Nanobody design against a Veillonella ribosomal L7Ae/L30e/S12e/Gadd45 family protein

The binder covers a short strand and two helices on the target, a ribosomal L7Ae/L30e/S12e/Gadd45 family protein from Veillonella. All structures and binding effects here, however believable, are computed rather than measured.

Target sequence: MNEDKILNLLGLAQRAGKVISGDFIVEKAIKRKEPKLVLLAGDCAANNEKKYTQLAETHQIPFHSIANKEALGTAIGKEVRVVVAVLDDGFAKAILKEIDR

Starting nanobody: QVQLQESGGGLVQAGGSLRLSCAASGTTSSIYLMGWYRQAPGKERELVAGIINNGISFYADSVKSRFTISRDNAKNTVYLQMNSLKPEDTAVYYCAARTIRNFNKKYWGQGTQVTVSS

The two are predicted to dock like this:
């Protein structure tokens, strides 16, 4: 896994308008089955991990953890972020390939 | 615990075709990723292809256009159609999977040998 490359891809996806972030926003999007990939910060609290794991299972959304809250926020030009969602197949495909390389 | 059973390996002449299969069992969690990796003697295991539960697929550059990954979600089975095989495709091929509930863990099969003779 190359986290720096994944974070760069997230930055590109954000600039293309293909990323949403934040607990409330991402939860609502998952319930509408909008994300192609959900990424959780590796240092999130246990209740965040349980929440998003259950949401991803219920709605069958691809799901992984990477990096940390500060790195996720910085990658998309925002404050600390627990969770981000990728809305685009192309970016999701590129990121998944780097996760599982 | 996820169990992965590969099949379809064997010996084939260069230019030939093989189809690998891998069936997953032993879990109630959704298997969001299934894929194939390979390891040739003296080399590290490398990604060949992956497919997620919504049909998005990705390939190593070295096999793109020659290999096709597909998936039957009802059977939790992944397939790798390998066409135009070359001697450099010779390796042990491993099935891999991830579940949503245990997303940090990649489950592995035992591997199946593919040998491409010149």
């Amino acid at each position: 896994m190359n986290e720096d490359k994944i974070l760069n891809l997230l930055g590109l996806a954000q600039r293309a308008g293909k990323v949403i972030s934040g607990d409330f926003i991402v939860e609502k999007a998952i319930k509408r089955k909008e994300p192609k990939l959900v990424l959780l910060a590796g240092d999130c609290a246990a209740n965040n991990e349980k929440k998003y794991t259950q949401l991803a299972e219920t709605h069958q959304i691809p799901f992984h953890s990477i990096a940390n809250k500060e790195a996720l926020g910085t990658a998309i030009g925002k404050e600390v972020r627990v969770v981000v969602a990728v809305l685009d197949d192309g970016f999701a495909k590129a990121i998944l390939k780097e996760i599982d390389r | 615990q996820v169990q992965l059973q590969e099949s379809g390996g064997g010996l084939v002449q260069a230019g030939g075709s093989l189809r690998l299969s891998c069936a997953a069992s032993g879990t109630t969690s959704s298997i969001y990723l299934m894929g194939w990796y390979r390891q040739a003697p003296g080399k590290e295991r490398e990604l060949v292809a992956g497919i997620i539960n919504n049909g998005i697929s990705f390939y190593a550059d070295s096999v793109k256009s020659r290999f096709t990954i597909s998936r039957d979600n009802a059977k939790n089975t992944v397939y790798l159609q390998m066409n135009s095989l070359k001697p450099e495709d010779t390796a042990v091929y491993y099935c891999a999977a991830r579940t949503i509930r245990n997303f940090n863990k990649k489950y592995w099969g035992q591997g199946t040998q593919v040998t491409v003779s010149s």

Numbering runs sequentially along each chain, without an antibody scheme. Initially, the nanobody's CDR1 lies by target Glu57, Gln60 and Pro62, and CDR2 spans target Pro62 and the helix bearing Lys93, Leu96 and Lys97. CDR3 follows the target strand from Phe63 to Ser65 and reaches Asp100. Each step makes one binder edit to the parent sequence, meaning the best design so far.

Step 1. Tyr32Pro, in CDR1, is expected to hurt greatly. The tyrosine rests on target Pro62 and hydrogen-bonds to the Phe63 backbone. Proline makes no lasting contact and the binder docks differently, suggesting that the ring helps anchor it.

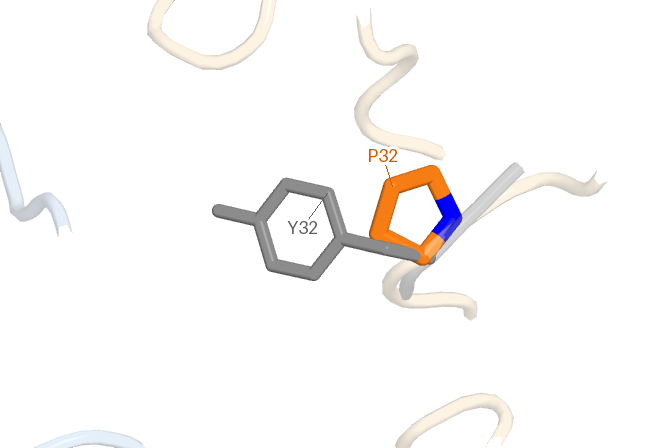
Tyr32Pro with the parent superimposed and no target residue in range; close-ups show old side chains gray, new ones orange and target residues blue. Dashes in these pictures mark polar contacts in a single prediction; the text goes by what most predictions agree on, which may be fewer bonds.

Step 2. With Ile52Thr, in CDR2, predicted affinity increases. Threonine keeps isoleucine's contacts with target Pro62 and Leu96, and its smaller size may let neighbors settle. Binder Tyr32 gains contacts with target Phe63 and His64, and binder Asn54 bonds to the target's Lys36 backbone, though some contacts with target His64, Asp100 and Arg101 go. The edit is carried forward.

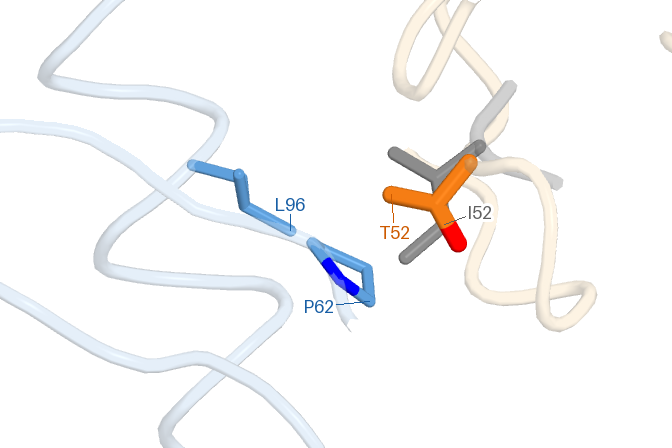
Ile52Thr beside target Pro62 and Leu96.

Step 3. Tyr32Ile sharply decreases predicted affinity. Tyrosine now lies against target Pro62 and Phe63 and hydrogen-bonds to the Phe63 backbone and His64. Isoleucine retains only the Phe63 packing. Like proline, it lacks the flat ring and hydroxyl this site seems to need.

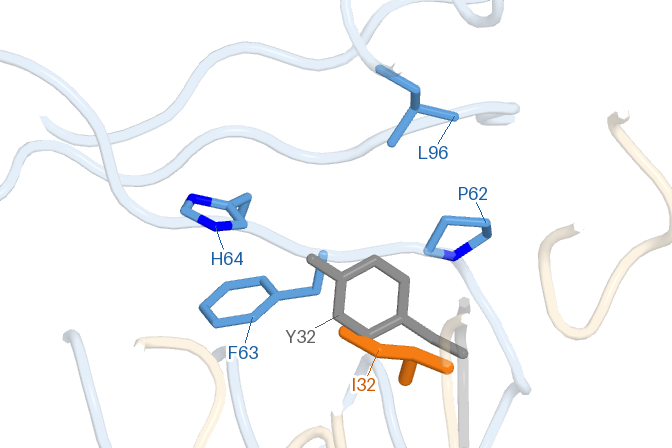
Tyr32Ile with target Pro62, Phe63, His64 and Leu96.

Step 4. Ser30Lys, in CDR1, is expected to hurt badly. Serine hydrogen-bonds to target Glu57 and Gln60, whereas the variant cannot be placed reliably. Despite the nearby acid, a long lysine may not fit where a short hydroxyl does.

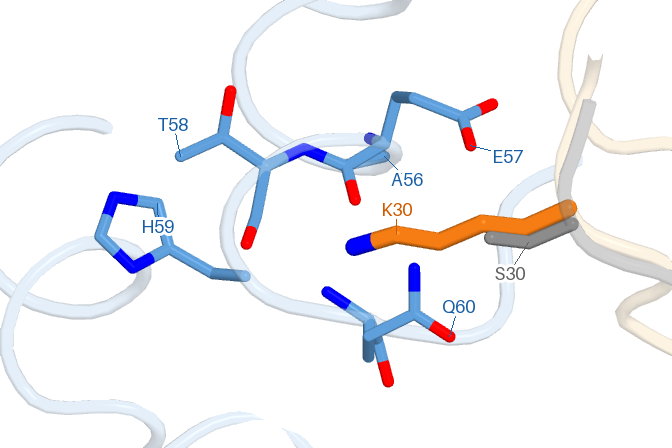
Ser30Lys overlaid on the parent complex, near target Glu57 and Gln60.

Step 5. Phe103Thr, in CDR3, is expected to help. Phenylalanine touches target Glu49, Phe63, His64 and Ser65. Threonine stays against Phe63 and His64 and hydrogen-bonds to the Ser65 backbone, so a small polar group may suit this strand better. Binder Asn104 gains a bond to target His64, while binder Lys106 loses its salt bridge to target Asp100. Thr103 joins the parent sequence.

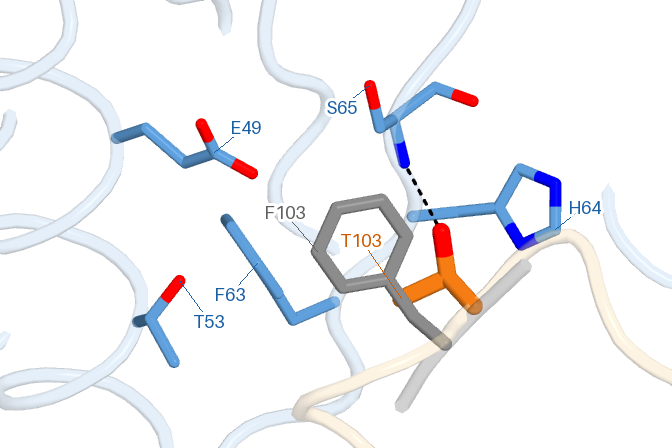
Phe103Thr with target Glu49, Phe63, His64 and Ser65.

Step 6. Predicted affinity decreases steeply with Ile100Thr, in CDR3. Isoleucine nestles among target Thr53, Ala56, Glu57 and Phe63. Threonine holds no stable contact and the binding orientation changes, probably because a hydroxyl is poorly suited to this largely nonpolar patch.

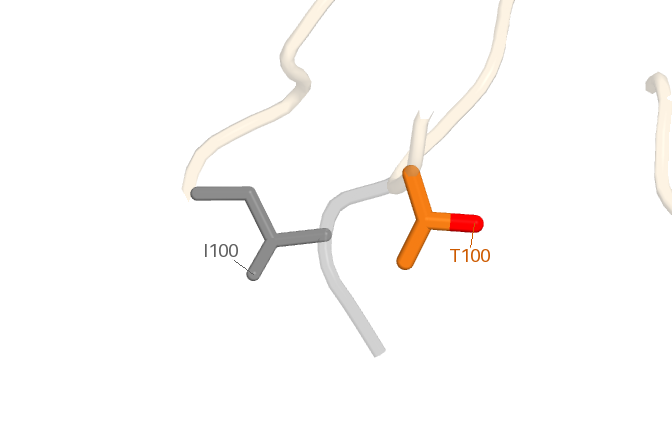
Ile100Thr with the parent superimposed and no target residue in range.

Step 7. Asn53Thr, in CDR2, is expected to hurt. Asparagine hydrogen-bonds to target Gln60 and leans on Pro62, while threonine only grazes them. The shorter, branched side chain apparently cannot match the amide's reach.

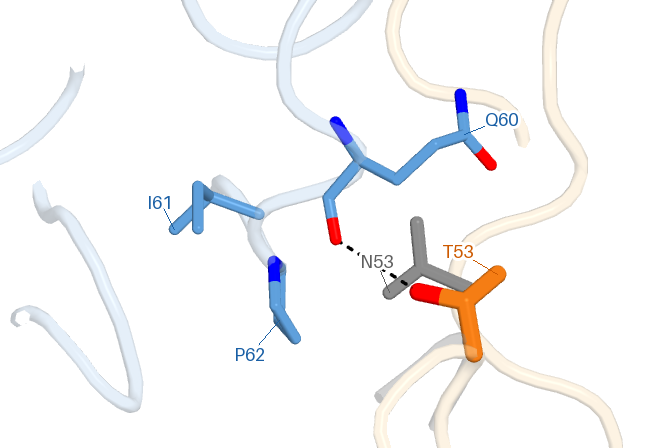
Asn53Thr near target Gln60, Ile61 and Pro62.

Step 8. Asn53Lys brings a large decrease in predicted affinity. No dependable binding arrangement emerges to replace asparagine's hold on target Gln60 and Pro62. With both a shorter and a longer residue faring worse, the amide's particular size and bonding pattern seem to matter.

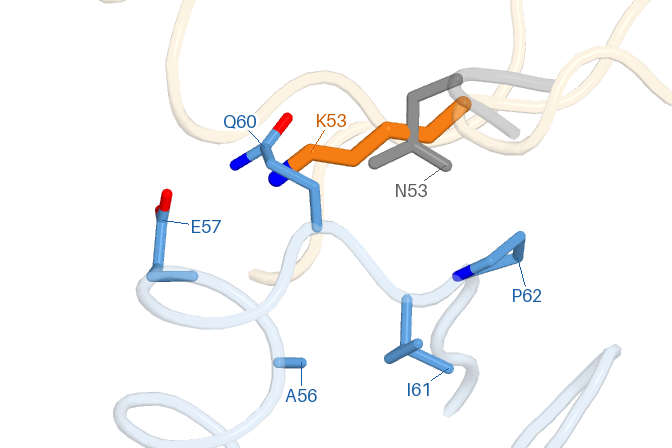
Asn53Lys overlaid on the parent complex, near target Glu57, Gln60 and Pro62.

Step 9. Asn54Asp, in CDR2, is expected to hurt severely. Asparagine contacts target Pro62 and hydrogen-bonds to the Lys36 backbone. Aspartate finds no consistent partner, and the binder shifts to another pose. Its shape is similar, but it adds a charge and cannot donate a side-chain hydrogen bond, either of which could be responsible.

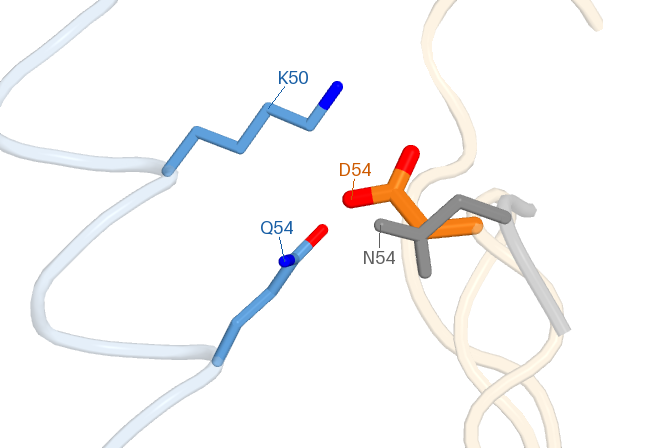
Asn54Asp with the parent superimposed, near target Lys50 and Gln54.

Step 10. Thr52Ala increases predicted affinity. Alanine keeps threonine's contact with target Pro62 but gives up Leu96, which binder Ile56 picks up as it leaves target Lys36. Binder Leu47 reaches target Asp100, and binder Arg98 bonds to the target's Ile99 backbone. Less bulk again seems to improve the surrounding fit, and the parent sequence takes Ala52.

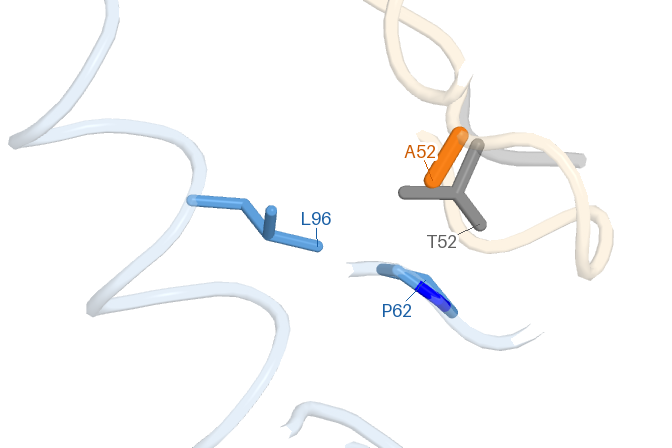
Thr52Ala beside target Pro62 and Leu96.

Step 11. Ile100Val leaves predicted affinity about unchanged, so isoleucine stays. Valine retains target Thr53 and Phe63 but loses Ala56 and Glu57. Since it is nearly the shape of the threonine in step 6, nonpolar character appears to count for more than length here.

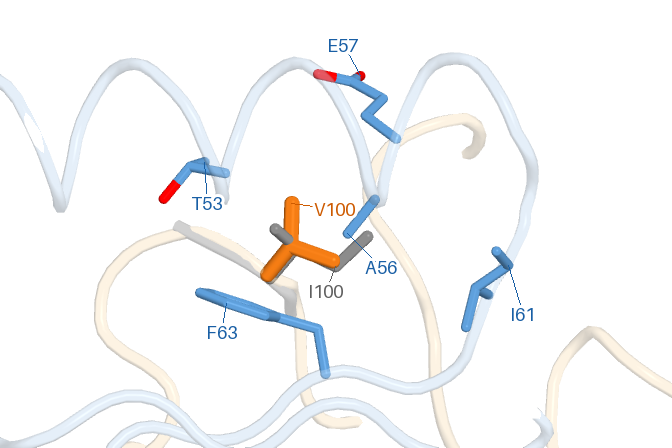
Ile100Val among target Thr53, Ala56, Glu57 and Phe63.

Step 12. With Asn54Tyr, predicted affinity decreases markedly. The bond to the target's Lys36 backbone disappears, and the ring merely brushes Pro62. Binder Ile56 also loses target Leu96. As with aspartate, the likely cost is losing a compact, neutral hydrogen-bonding group.

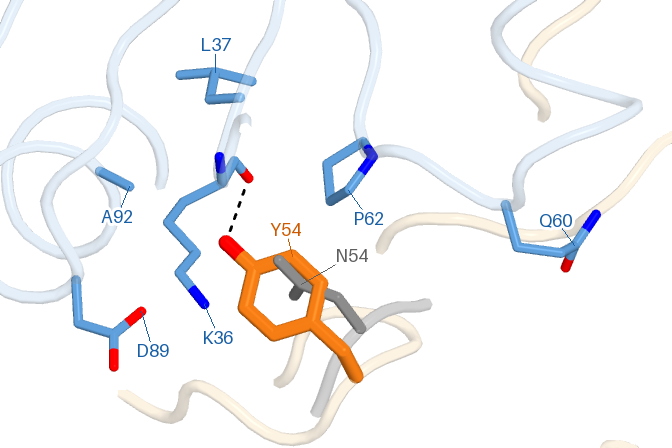
Asn54Tyr near target Lys36, Gln60 and Pro62.

Step 13. Ala52Phe is expected to hurt substantially. Alanine sits against target Pro62, but with phenylalanine the complex has no trustworthy predicted structure. A ring probably overfills a space where each reduction in size has been favorable.

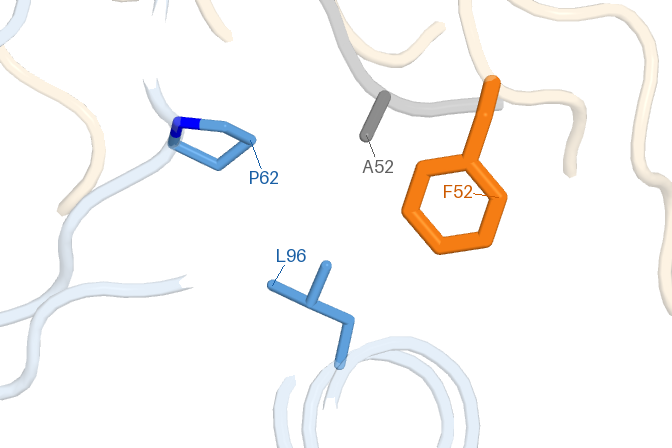
Ala52Phe beside target Pro62 and Leu96.

Step 14. For Ala52Tyr, predicted affinity decreases strongly. Tyrosine touches more than alanine does, packing against target Pro62, Leu96 and Asp100 and hydrogen-bonding to His64 and Asp100. Among other rearrangements, however, binder Ser29 and Asn54 lose their bonds to target Glu57 and Lys36, respectively. The extra contacts seem to come at the expense of the overall fit.

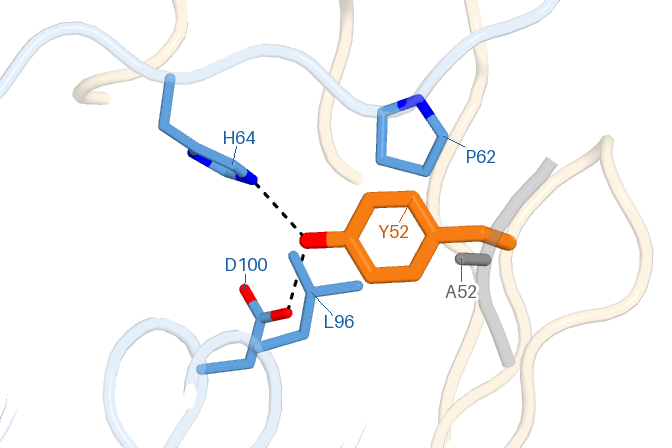
Ala52Tyr with target Pro62, His64, Leu96 and Asp100.

Step 15. Tyr59Phe, in CDR2, is expected to make little difference and is not kept. Both residues hydrogen-bond to target Lys97 through their own backbone, so the hydroxyl appears dispensable.

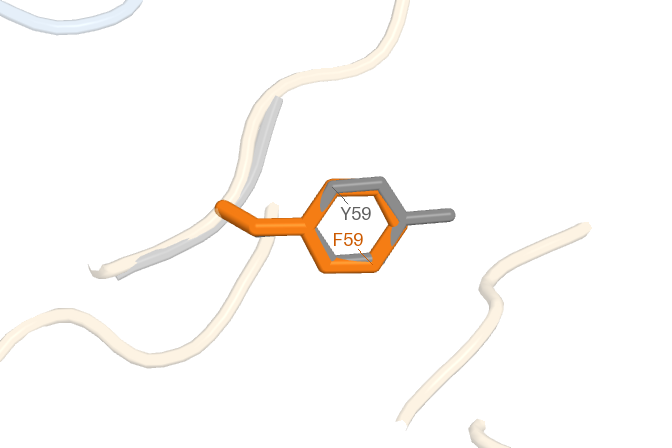
Tyr59Phe, with no target residue in range.

Step 16. Predicted affinity holds roughly level with Arg101Lys, in CDR3, and arginine remains. Lysine trades hydrogen bonds to target Thr53 and Gln54 for packing against Thr53, while preserving the salt bridge to Glu57. The shared positive charge may be what matters.

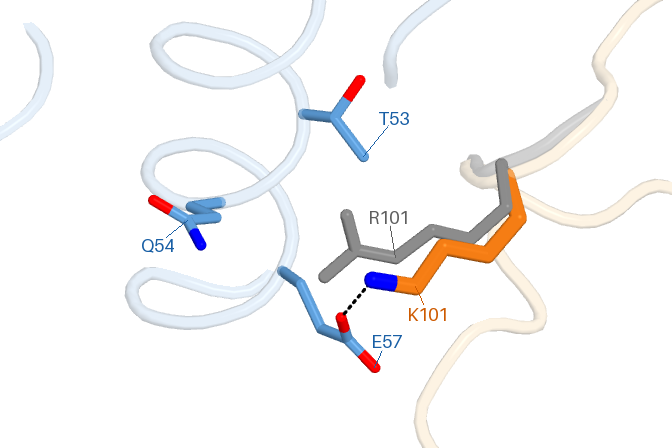
Arg101Lys with target Thr53, Gln54 and Glu57.

Step 17. Arg98Tyr, in CDR3, is expected to hurt heavily. Arginine lies along target His64 and Ile99, bonds to the Ile99 backbone and forms a salt bridge with Asp100. The variant yields no convincing pose, plausibly because a rigid, neutral ring supplies neither the charge nor the flexibility.

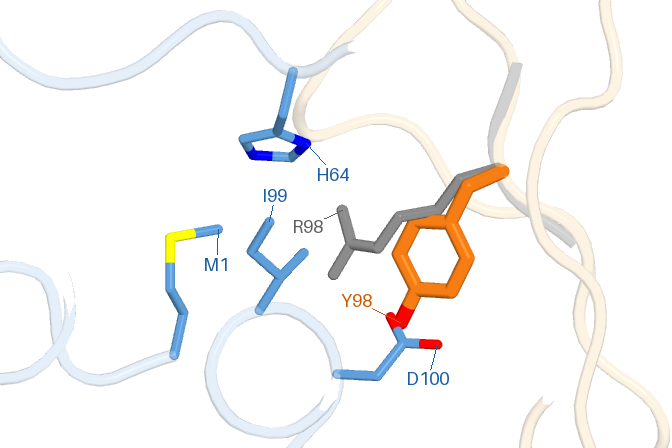
Arg98Tyr overlaid on the parent complex, near target His64, Ile99 and Asp100.

Step 18. Tyr59Leu has little effect on predicted affinity, and the parent sequence stands. The binder's backbone bond to target Lys97 survives again, suggesting that the ring is also unnecessary.

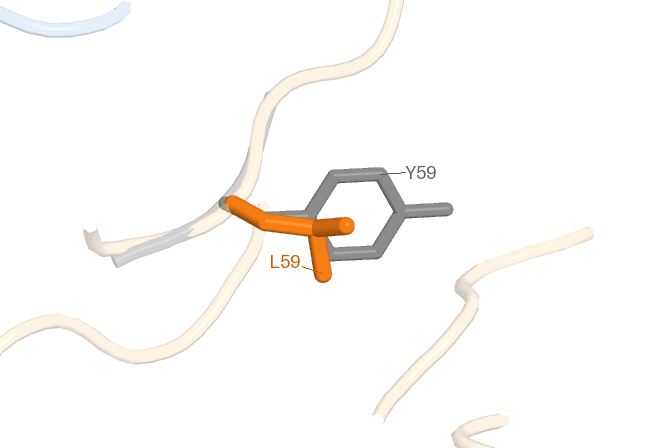
Tyr59Leu, with no target residue in range.

Step 19. Ile56Tyr, in CDR2, decreases predicted affinity. Isoleucine packs against target Lys93 and Leu96. Tyrosine touches Lys36, Asp89, Ala92 and Lys93 and hydrogen-bonds to Asp89, but leaves Leu96. That lost nonpolar contact may outweigh the additions, although the contacts alone do not settle it.

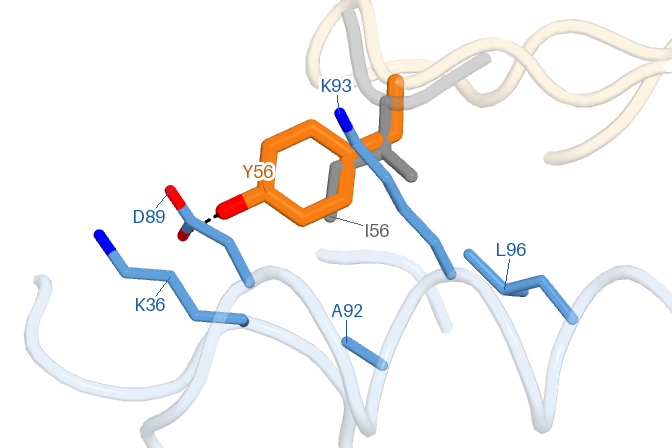
Ile56Tyr with target Lys36, Asp89, Ala92, Lys93 and Leu96.

The best design overall comes from step 10 and differs from the start by Ile52Ala and Phe103Thr. Its predicted affinity is far higher, and its interface is modelled with confidence.

Final nanobody: QVQLQESGGGLVQAGGSLRLSCAASGTTSSIYLMGWYRQAPGKERELVAGIANNGISFYADSVKSRFTISRDNAKNTVYLQMNSLKPEDTAVYYCAARTIRNTNKKYWGQGTQVTVSS

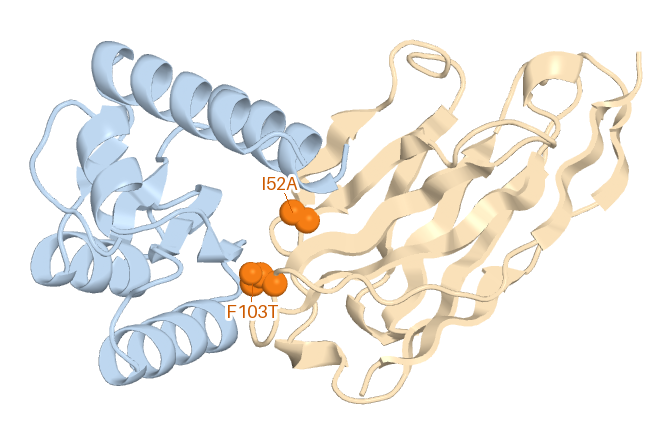
The final complex, with the target pale blue, the binder pale orange and the changed side chains as orange spheres.

Against this target, the predictions favor a close fit around its Pro62 to Ser65 stretch. On the binder, that means tyrosine at 32, a very small residue at 52, asparagines at 53 and 54, and threonine over phenylalanine at 103. They also favor nonpolar isoleucine or valine at binder 100 against target Phe63, and isoleucine at binder 56 against target Leu96. The target's acids are well served by binder Arg98 at Asp100, and by binder Ser30 and either arginine or lysine at binder 101 near Glu57. Binder 59, which acts through its backbone, tolerates the hydrophobic replacements tried.

In the binder, the predictions argue against aromatic rings at 52, 54, 56 and 98, lysine at 30 or 53, aspartate at 54, threonine at 53 or 100, and losing the tyrosine at 32. A side chain that touches more of the target does not necessarily raise predicted affinity.